# An antibody Fv at the strand edge of a DUF1659 protein

The starting design is an antibody Fv modelled against a DUF1659 domain-containing protein from Dellaglioa algida. It spans the edge of a β-sheet and the neighbouring helix.

Target sequence: MSKTWVKTNVIVEGLSTDGVERKRSFANITENASNEAIAQLGATVASLTGDNTVKMTIRTESSILA

Starting design: VH: QVQLQESGPGLVKPSETLSLTCTVSGGSISSSYYNWGWIRQPPGKGLEWIGSIYYTGITNYNPSLKSRVTISVDTSKNQFSLKMNSMTAADTAVYYCARGAPYYESENEIVFNSKFDYWGQGTLVTVSS VL: QSALTQPPSVSGAPGQRVAISCTGSSAYIGDYNSVHWYQQLPRTAPKLLIYGNSNRPSGVPDRFSGSQSGTSASLVITGLQPEDEADYFCQSRENILDGGVFGTGTKVTVL

This is the structural model for those sequences.
């Protein structure tokens, strides 16, 4: 049984200074993206938006061949 | 193994500026994953977060101290620094540098409520005339 | 005055269980703000003990456990040992701050 990577998406959850939640979705994350690169995306979003990045969700899809 | 070491003067006169440096060894300060923090502890009292910096220069400060604190990074020396203006006797404390890290709550969720997983040994700074 | 309140002290005999509370408002403990715990032995730097409410870093004994419910978090030490005599601090952040706020601290005394 084999497992083949299909895609990785990242959802960045931000929280504004007045408590407003914002979610931003990023597609086309490479299979080999390092933990540092993924965390940098969160920090970059915070810098560009002025929100605090509070959580990131990494969604990986793989196919399974029998 | 990552190690952090504070350096700077142990005695500061009232109204003057404290300047401390933290040297990181056994790992690189140039990391998008970690941030670098300053925490202080007055003798016999609790811990107070001062502020934190990413190697890119992005900073966060304790709002109660923000008006007199500057944190900076020098990636070429693998160091980050604290400047605190207008020191008073109330600022006498042990000053720690520490590495802040997000963590995985599950395999696919990174939480950015930073934990401080490595600390320097601390340096006592006394404010006295 | 402090955003995160802990009892000033707790004590127990060797082998017993002690629990330390950390109480805040929803701005500090809740869905977006998990709690970390630090052990500070006398005259040493703090050491990360528990993170994300209940996770133990490698090297921390399983007699240390953490939990969170509502706006309160708890650190439990079972099988209390003499070397557990230390100060313990909870830590979280305000919703808009990174790096955060520490609790008032609890001294654990082993009788």
């Amino acid at each position: 049984m084999s497992k083949t990577w299909v895609k990785t998406n990242v959802i960045v959850e931000g929280l504004s200074t007045d408590g407003v939640e914002r979610k931003r979705s990023f597609a086309n994350i490479t299979e080999n993206a390092s933990n540092e690169a993924i965390a940098q995306l969160g920090a970059t979003v915070a810098s560009l938006t002025g929100d605090n990045t509070v959580k990131m969700t990494i969604r990986t899809e793989s196919s399974i061949l029998a | 193994q990552v190690q952090l070491q504070e350096s700077g003067p142990g005695l500061v006169k009232p109204s003057e500026t404290l300047s401390l440096t933290c040297t990181v060894s056994g790992g690189s300060i140039s990391s998008s994953y970690y941030n670098w923090g300053w925490i202080r502890q007055p003798p016999g009292k609790g811990l107070e977060w001062i502020g934190s910096i990413y190697y890119t220069g992005i900073t966060n400060y304790n709002p109660s101290l923000k008006s007199r604190v500057t944190i900076s990074v020098d990636t070429s020396k693998n160091q980050f620094s604290l400047k605190m203006n207008s020191m008073t006797a109330a600022d006498t404390a042990v000053y720690y540098c520490a590495r802040g890290a997000p963590y995985y709550e599950s395999e696919n969720e990174i939480v950015f409520n930073s934990k401080f997983d490595y600390w320097g040994q601390g340096t006592l700074v006394t404010v006295s005339s | 005055q402090s955003a995160l309140t802990q009892p000033p002290s707790v004590s127990g005999a060797p082998g017993q269980r002690v629990a330390i509370s950390c109480t805040g408002s929803s701005a500090y403990i809740g869905d977006y703000n998990s709690v970390h715990w630090y052990q500070q032995l006398p005259r040493t730097a703090p050491k990360l003990l528990i993170y994300g409410n209940s996770n133990r870093p490698s090297g921390v004994p399983d007699r240390f456990s953490g939990s969170q419910s509502g706006t309160s978090a708890s650190l439990v030490i079972t099988g209390l040992q003499p070397e557990d005599e230390a100060d313990y601090f909870c830590q979280s952040r305000e919703n808009i701050l990174d790096g955060g706020v520490f609790g008032t601290g609890t001294k654990v005394t082993v009788l």

All structures here are computed, and every stated effect on binding comes from a calculated interface score rather than a measurement. Numbering runs sequentially along each chain, not by an antibody scheme. Binder residues are marked VH or VL, and unmarked residues belong to the target.

CDR-H3 lies along a target strand, where VH Asn108, VH Ile110 and VH Phe112 form backbone hydrogen bonds with Ile58, Met56 and Val54, respectively. CDR-H1 meets the helix around Glu36 and Gln40, while the VL loops reach Thr17, Glu21, Asn52 and Val54. Each candidate is made from, and compared with, the best design so far, called the parent.

## 1. VL N95D

VL Asn95, in CDR-L3, only grazes Leu15, and becomes aspartate. The prediction puts this candidate about level with the parent. The new side chain is just as peripheral, and its charge probably gains little beside a leucine.

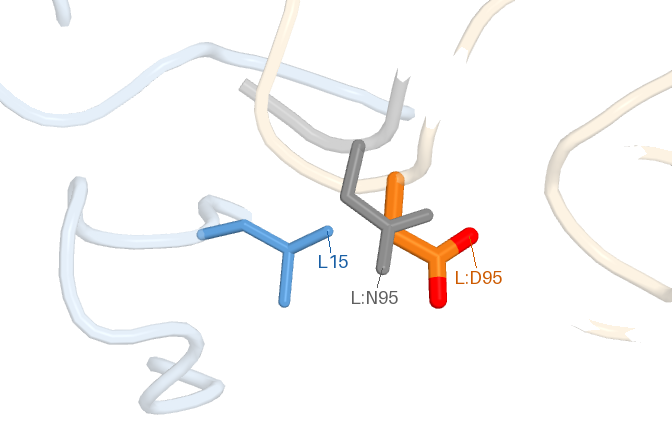
VL N95D beside Leu15, with the old side chain gray, the new one orange and target residues blue. Each close-up shows one of several predicted models, with close polar atoms joined by dashes; the text follows the consensus of the predictions, so the two can differ.

## 2. VH S32R + VH F112Y

VH Ser32, in CDR-H1, packs against Gln40 and hydrogen-bonds to it. VH Phe112 sits among Ala39, Thr53, Val54 and Met56, between helix and strand. With arginine and tyrosine in their places, the candidate comes out behind in the prediction. The model cannot place the binder reliably, so there are no new contacts to interpret, and neither replacement can be singled out.

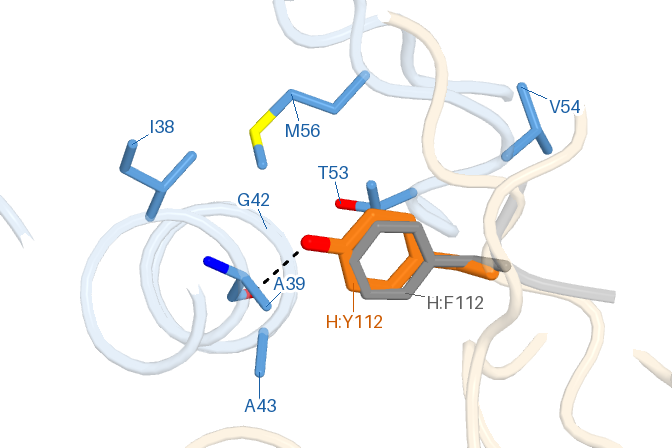
VH F112Y among Ala39, Thr53, Val54 and Met56.

## 3. VL I96F

VL Ile96, in CDR-L3, rests on Thr17, and its backbone hydrogen-bonds to Asn52. Phenylalanine here leaves the score essentially unchanged. The ring lies against Leu15, Asn52 and Val54 instead, and VH Ser32 picks up Glu36. One set of contacts appears to be traded for another of similar worth.

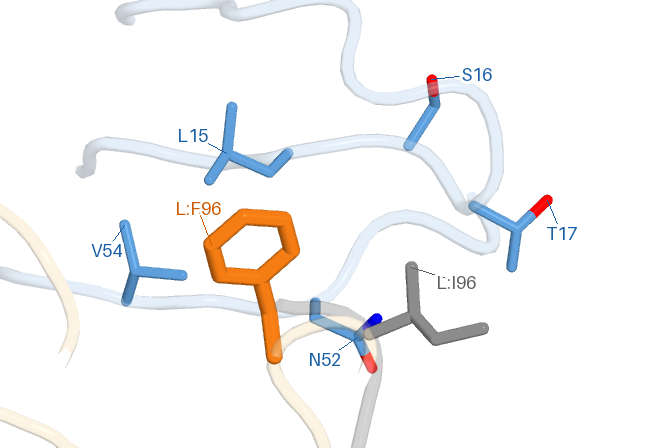
VL I96F near Leu15, Thr17, Asn52 and Val54.

## 4. VH F112H + VL R93N

Histidine replaces VH Phe112 between helix and strand, and asparagine replaces VL Arg93, which leans on Val54 from CDR-L3. The pair is inferior by the score, and the binder's position is again uncertain. A polar ring may suit the largely nonpolar site poorly, but the shorter VL side chain could also be responsible.

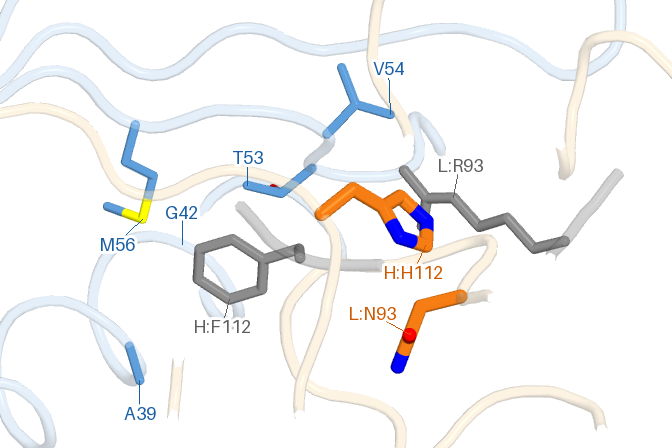
VH F112H and VL R93N near Ala39, Thr53, Val54 and Met56.

## 5. VH V111W

VH Val111 lies within the strand-paired stretch of CDR-H3 but scarcely reaches Val54 and Lys55. With tryptophan, the candidate comes out far ahead in the prediction and becomes the parent.

The indole packs against both residues. Elsewhere, VH Tyr54 meets Ala43, and VL Arg93 hydrogen-bonds to the Thr53 backbone. Side chains alternate faces along a strand, so this position can use surface that its neighbours cannot. A broad ring probably covers the hydrocarbon stem of Lys55 as the short valine could not.

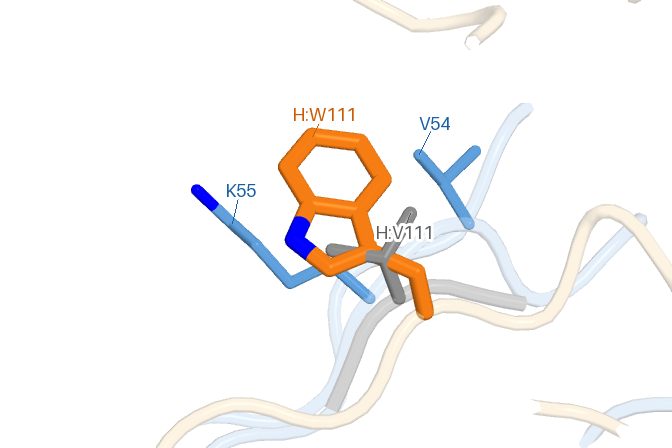
VH V111W beside Val54 and Lys55.

## 6. VL D98T

VL Asp98, in CDR-L3, brushes Asn52 and is exchanged for threonine. Predicted binding hardly moves. Threonine makes the same marginal contact, suggesting that the negative charge matters little here.

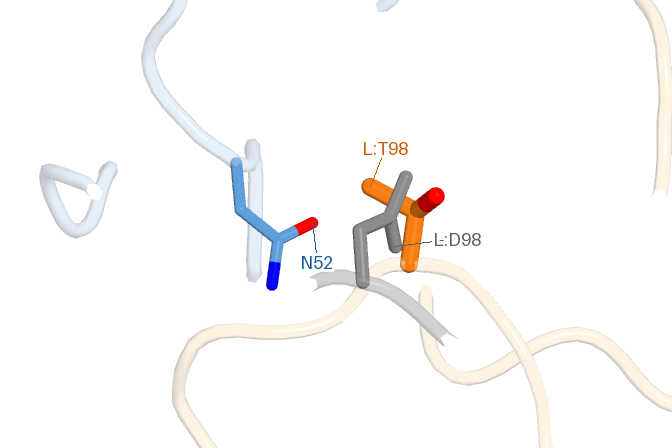
VL D98T near Asn52.

## 7. VH S32Q

Glutamine replaces VH Ser32, the hydrogen-bond partner of Gln40. Candidate and parent score about alike. The longer side chain still lies against Gln40 but bonds to Thr44, one helical turn along, apparently an even exchange.

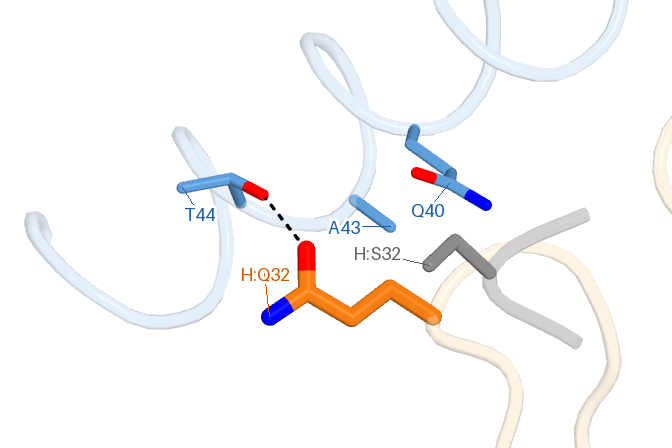
VH S32Q beside Gln40, Ala43 and Thr44.

## 8. VH F112L

In this parent, VH Phe112 touches Ala39, Gly42, Thr53, Val54 and Met56. Leucine in its place comes out behind in the prediction.

The backbone pairing with Val54 survives, but packing shrinks to Gly42 and Thr53, although VH Ile110 now leans on Met56. Hydrophobicity alone seems insufficient: the smaller, branched side chain does not span the site as the flat ring does.

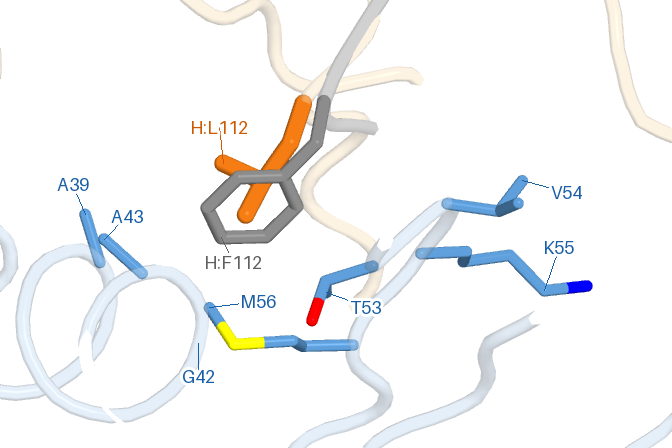
VH F112L among Ala39, Gly42, Thr53, Val54 and Met56.

## 9. VH S32T

Threonine adds a methyl group to VH Ser32, next to its partner Gln40. The result is a near tie by the score. Packing on Gln40 remains while the hydrogen bond disappears, which suggests that this bond contributes little.

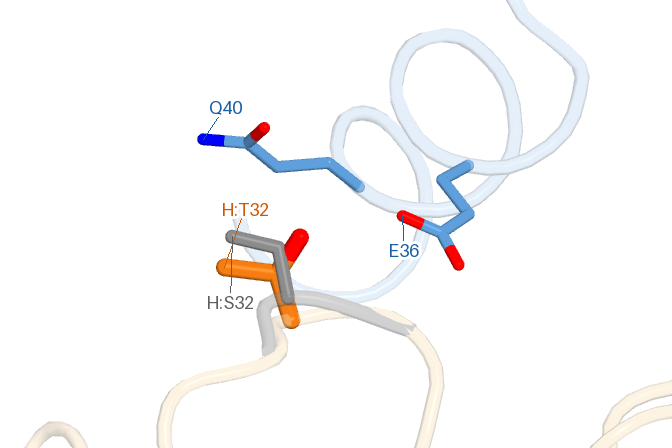
VH S32T near Glu36 and Gln40.

## 10. VH F112W

VH Phe112, bridging Ala39 and Gly42 to the strand, is enlarged to tryptophan. By the score, this candidate is inferior to the parent.

The indole keeps the former contacts and adds Ala43. However, VH Tyr54 leaves Ala43, and VL Arg93 loses its bond to the Thr53 backbone. The extra bulk may displace neighbouring parts of the binder. Together with the leucine result, this points to a site with a narrow preference for size and shape.

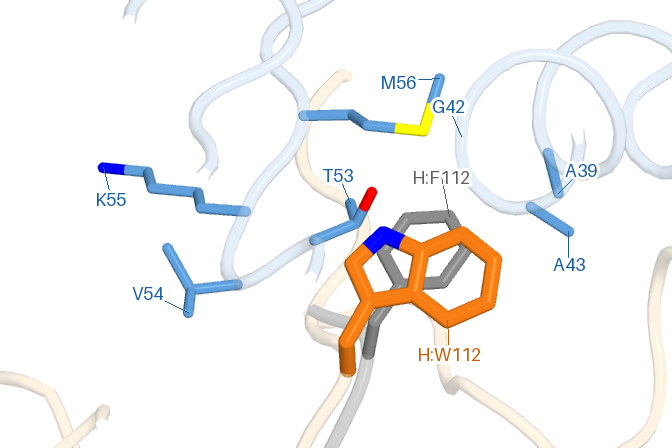
VH F112W among Ala39, Gly42, Ala43, Thr53, Val54 and Met56.

## 11. VH W111F

VH Trp111, which covers Val54 and Lys55, is reduced to phenylalanine. The prediction barely separates the two, and tryptophan stays.

The smaller ring retains only Lys55. VL Tyr32 also meets that lysine and gains a hydrogen bond to Glu13, while VH Ser32 loses its bond to Gln40. An aromatic face against Lys55 is probably the useful feature, and either ring supplies it.

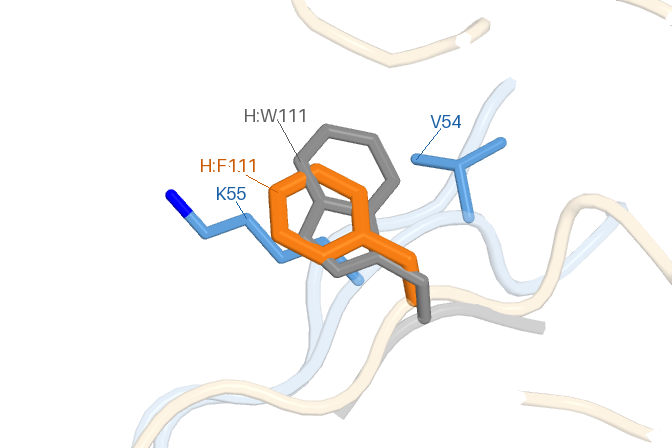
VH W111F beside Val54 and Lys55.

## 12. VH S32W + VL I96T

Tryptophan replaces VH Ser32 at Gln40, and threonine replaces VL Ile96 at Thr17. Together they score much like the parent.

The indole lies across Gln40 and Ala43 without the hydrogen bond, and the threonine keeps Thr17. VH Tyr54 and VH Ile58 lose their contacts with Ala43 and Ser47, respectively. Both positions look permissive, though opposing effects could be cancelling.

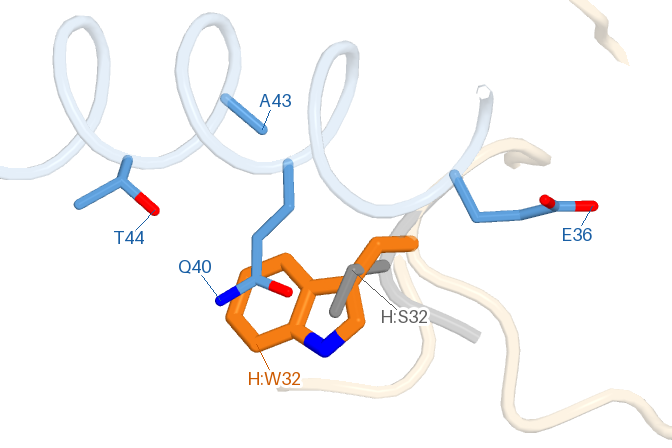
VH S32W near Glu36, Gln40, Ala43 and Thr44.

## 13. VH Y104I + VL I96V

VH Tyr104, in CDR-H3, packs against Asn35 and hydrogen-bonds to it, including to its backbone. It becomes isoleucine, while VL Ile96, on Thr17, becomes valine. The candidate is superior by the score, and both replacements carry forward.

The isoleucine touches Asn35 without hydrogen bonds, and the valine keeps Thr17. VH Asn108 gains a bond to the Ile58 backbone, VH Ile110 reaches Ile38, and VL Tyr32 bonds to Glu13. Packing is lost between VH Tyr54 and Ala43, VH Ile58 and Ser47, and VH Glu109 and Lys55. CDR-H3 may settle more closely along the strand, but neither replacement is tested alone.

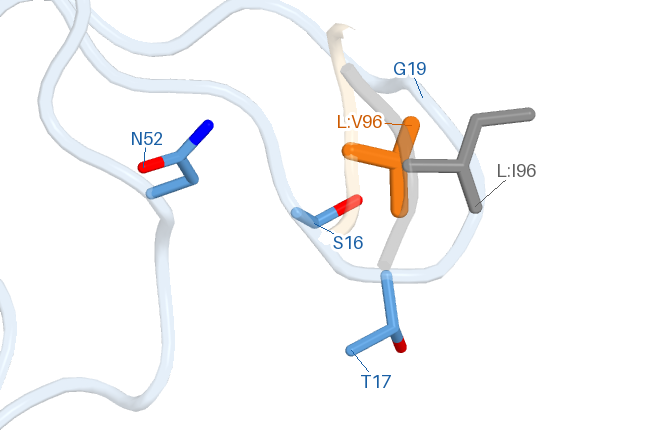
VL I96V near Ser16, Thr17, Gly19 and Asn52.

## 14. VL G99N

VL Gly99, in CDR-L3, has no persistent contact with the target. Asparagine here comes out ahead in the prediction, giving a new parent.

It makes no lasting contact either. Across the interface, VH Ser31 and the backbones of VH Ser32 and VH Tyr33 gain hydrogen bonds to Glu36, while VH Ile104 leaves Asn35 and VL Arg93 loses a bond to Asn52. Replacing a flexible glycine might alter how the Fv sits, but the contacts do not establish a cause.

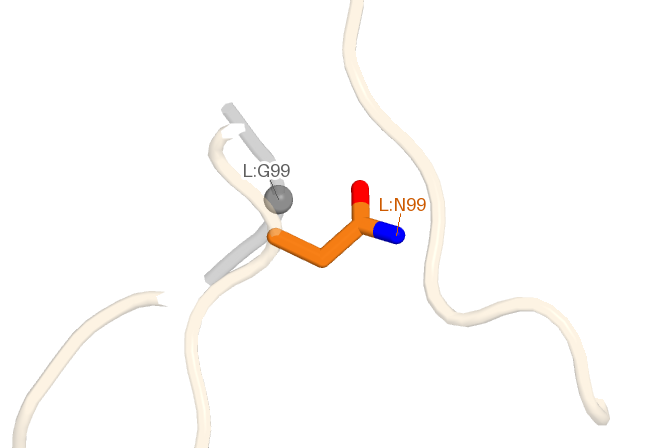
VL G99N, with no target residue close enough to be drawn.

## 15. VH F112Y

Tyrosine is tried alone at VH Phe112, which now contacts Ala39 and the stretch from Thr53 to Met56. The candidate falls behind the parent in the prediction.

The tyrosine hydrogen-bonds to the Ala39 backbone and keeps most of the packing, but Lys55 drops away, as does the bond from the VH Tyr33 backbone to Glu36. The new bond probably fails to repay the cost of fitting a hydroxyl into a close, largely nonpolar space.

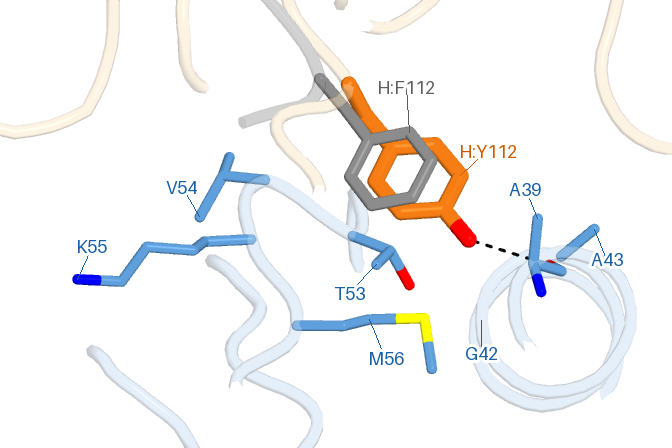
VH F112Y among Ala39, Thr53, Val54, Lys55 and Met56.

## 16. VL Y32A

VL Tyr32, in CDR-L1, hydrogen-bonds to Glu13 and Glu21 and packs against Leu15, Glu21 and Val54. Cutting it back to alanine gives a candidate that is inferior by the score.

Alanine only skims Leu15 and Val54. The bond from VH Tyr33 to Glu36 and the contact of VH Phe112 with Lys55 also disappear. Tyrosine likely suits this mixed patch by offering a ring to the nonpolar residues and a hydroxyl to the carboxylates.

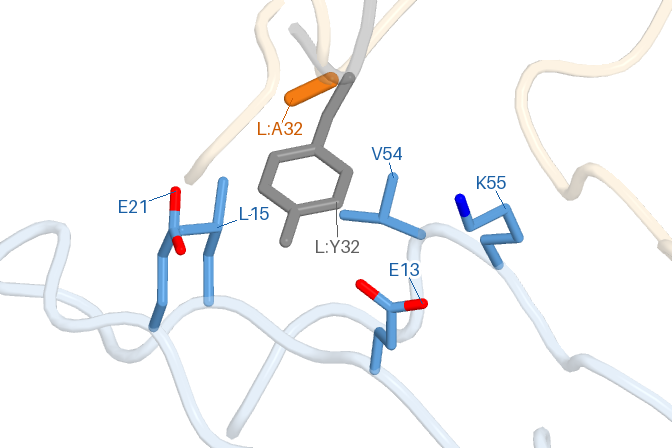
VL Y32A near Glu13, Leu15, Glu21 and Val54.

## The resulting design

Candidate 14 is the best overall, carrying VH Y104I + VH V111W + VL I96V + VL G99N. It comes out far ahead of the starting design in the prediction, and its interface is modelled with confidence.

Final design: VH: QVQLQESGPGLVKPSETLSLTCTVSGGSISSSYYNWGWIRQPPGKGLEWIGSIYYTGITNYNPSLKSRVTISVDTSKNQFSLKMNSMTAADTAVYYCARGAPYIESENEIWFNSKFDYWGQGTLVTVSS VL: QSALTQPPSVSGAPGQRVAISCTGSSAYIGDYNSVHWYQQLPRTAPKLLIYGNSNRPSGVPDRFSGSQSGTSASLVITGLQPEDEADYFCQSRENVLDNGVFGTGTKVTVL

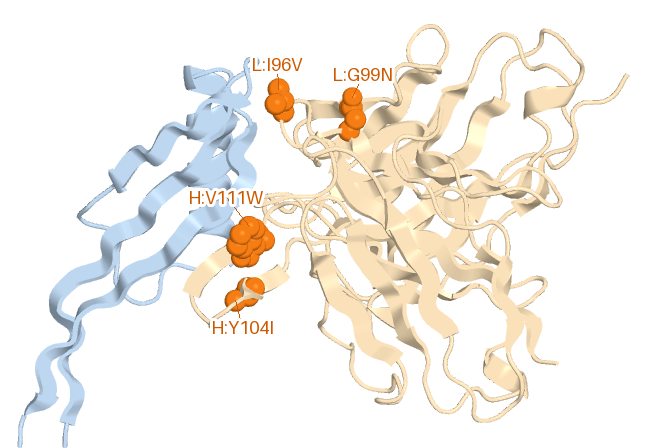
The final complex, with the target pale blue, the binder pale orange and side chains that differ from the start shown as orange spheres.

## What the target asks of a binder

The predictions favor a CDR-H3 that pairs with the backbone of Val54, Met56 and Ile58. Along it, they favor phenylalanine at VH 112, between helix and strand, and tryptophan or phenylalanine at VH 111, against Lys55. In the final model, VH Glu109 also forms a salt bridge with that lysine, and VH Ile110 packs against Ile38 and Ile58, though neither position is varied.

On one flank, the predictions favor tyrosine at VL 32 to serve Glu13, Glu21, Leu15 and Val54 together. On the other, the best model has CDR-H1 hydrogen-bonded to Glu36. Asparagine at VL 99 helps the score, as does isoleucine at VH 104 combined with valine at VL 96, for less certain reasons.

VH 32 and VL 96 tolerate varied side chains, and the single replacements at VL 95 and VL 98 make little difference. The changes to avoid, by the score, are stripping the side chain from VL Tyr32 and making VH Phe112 smaller, larger or more polar, even when that adds a contact.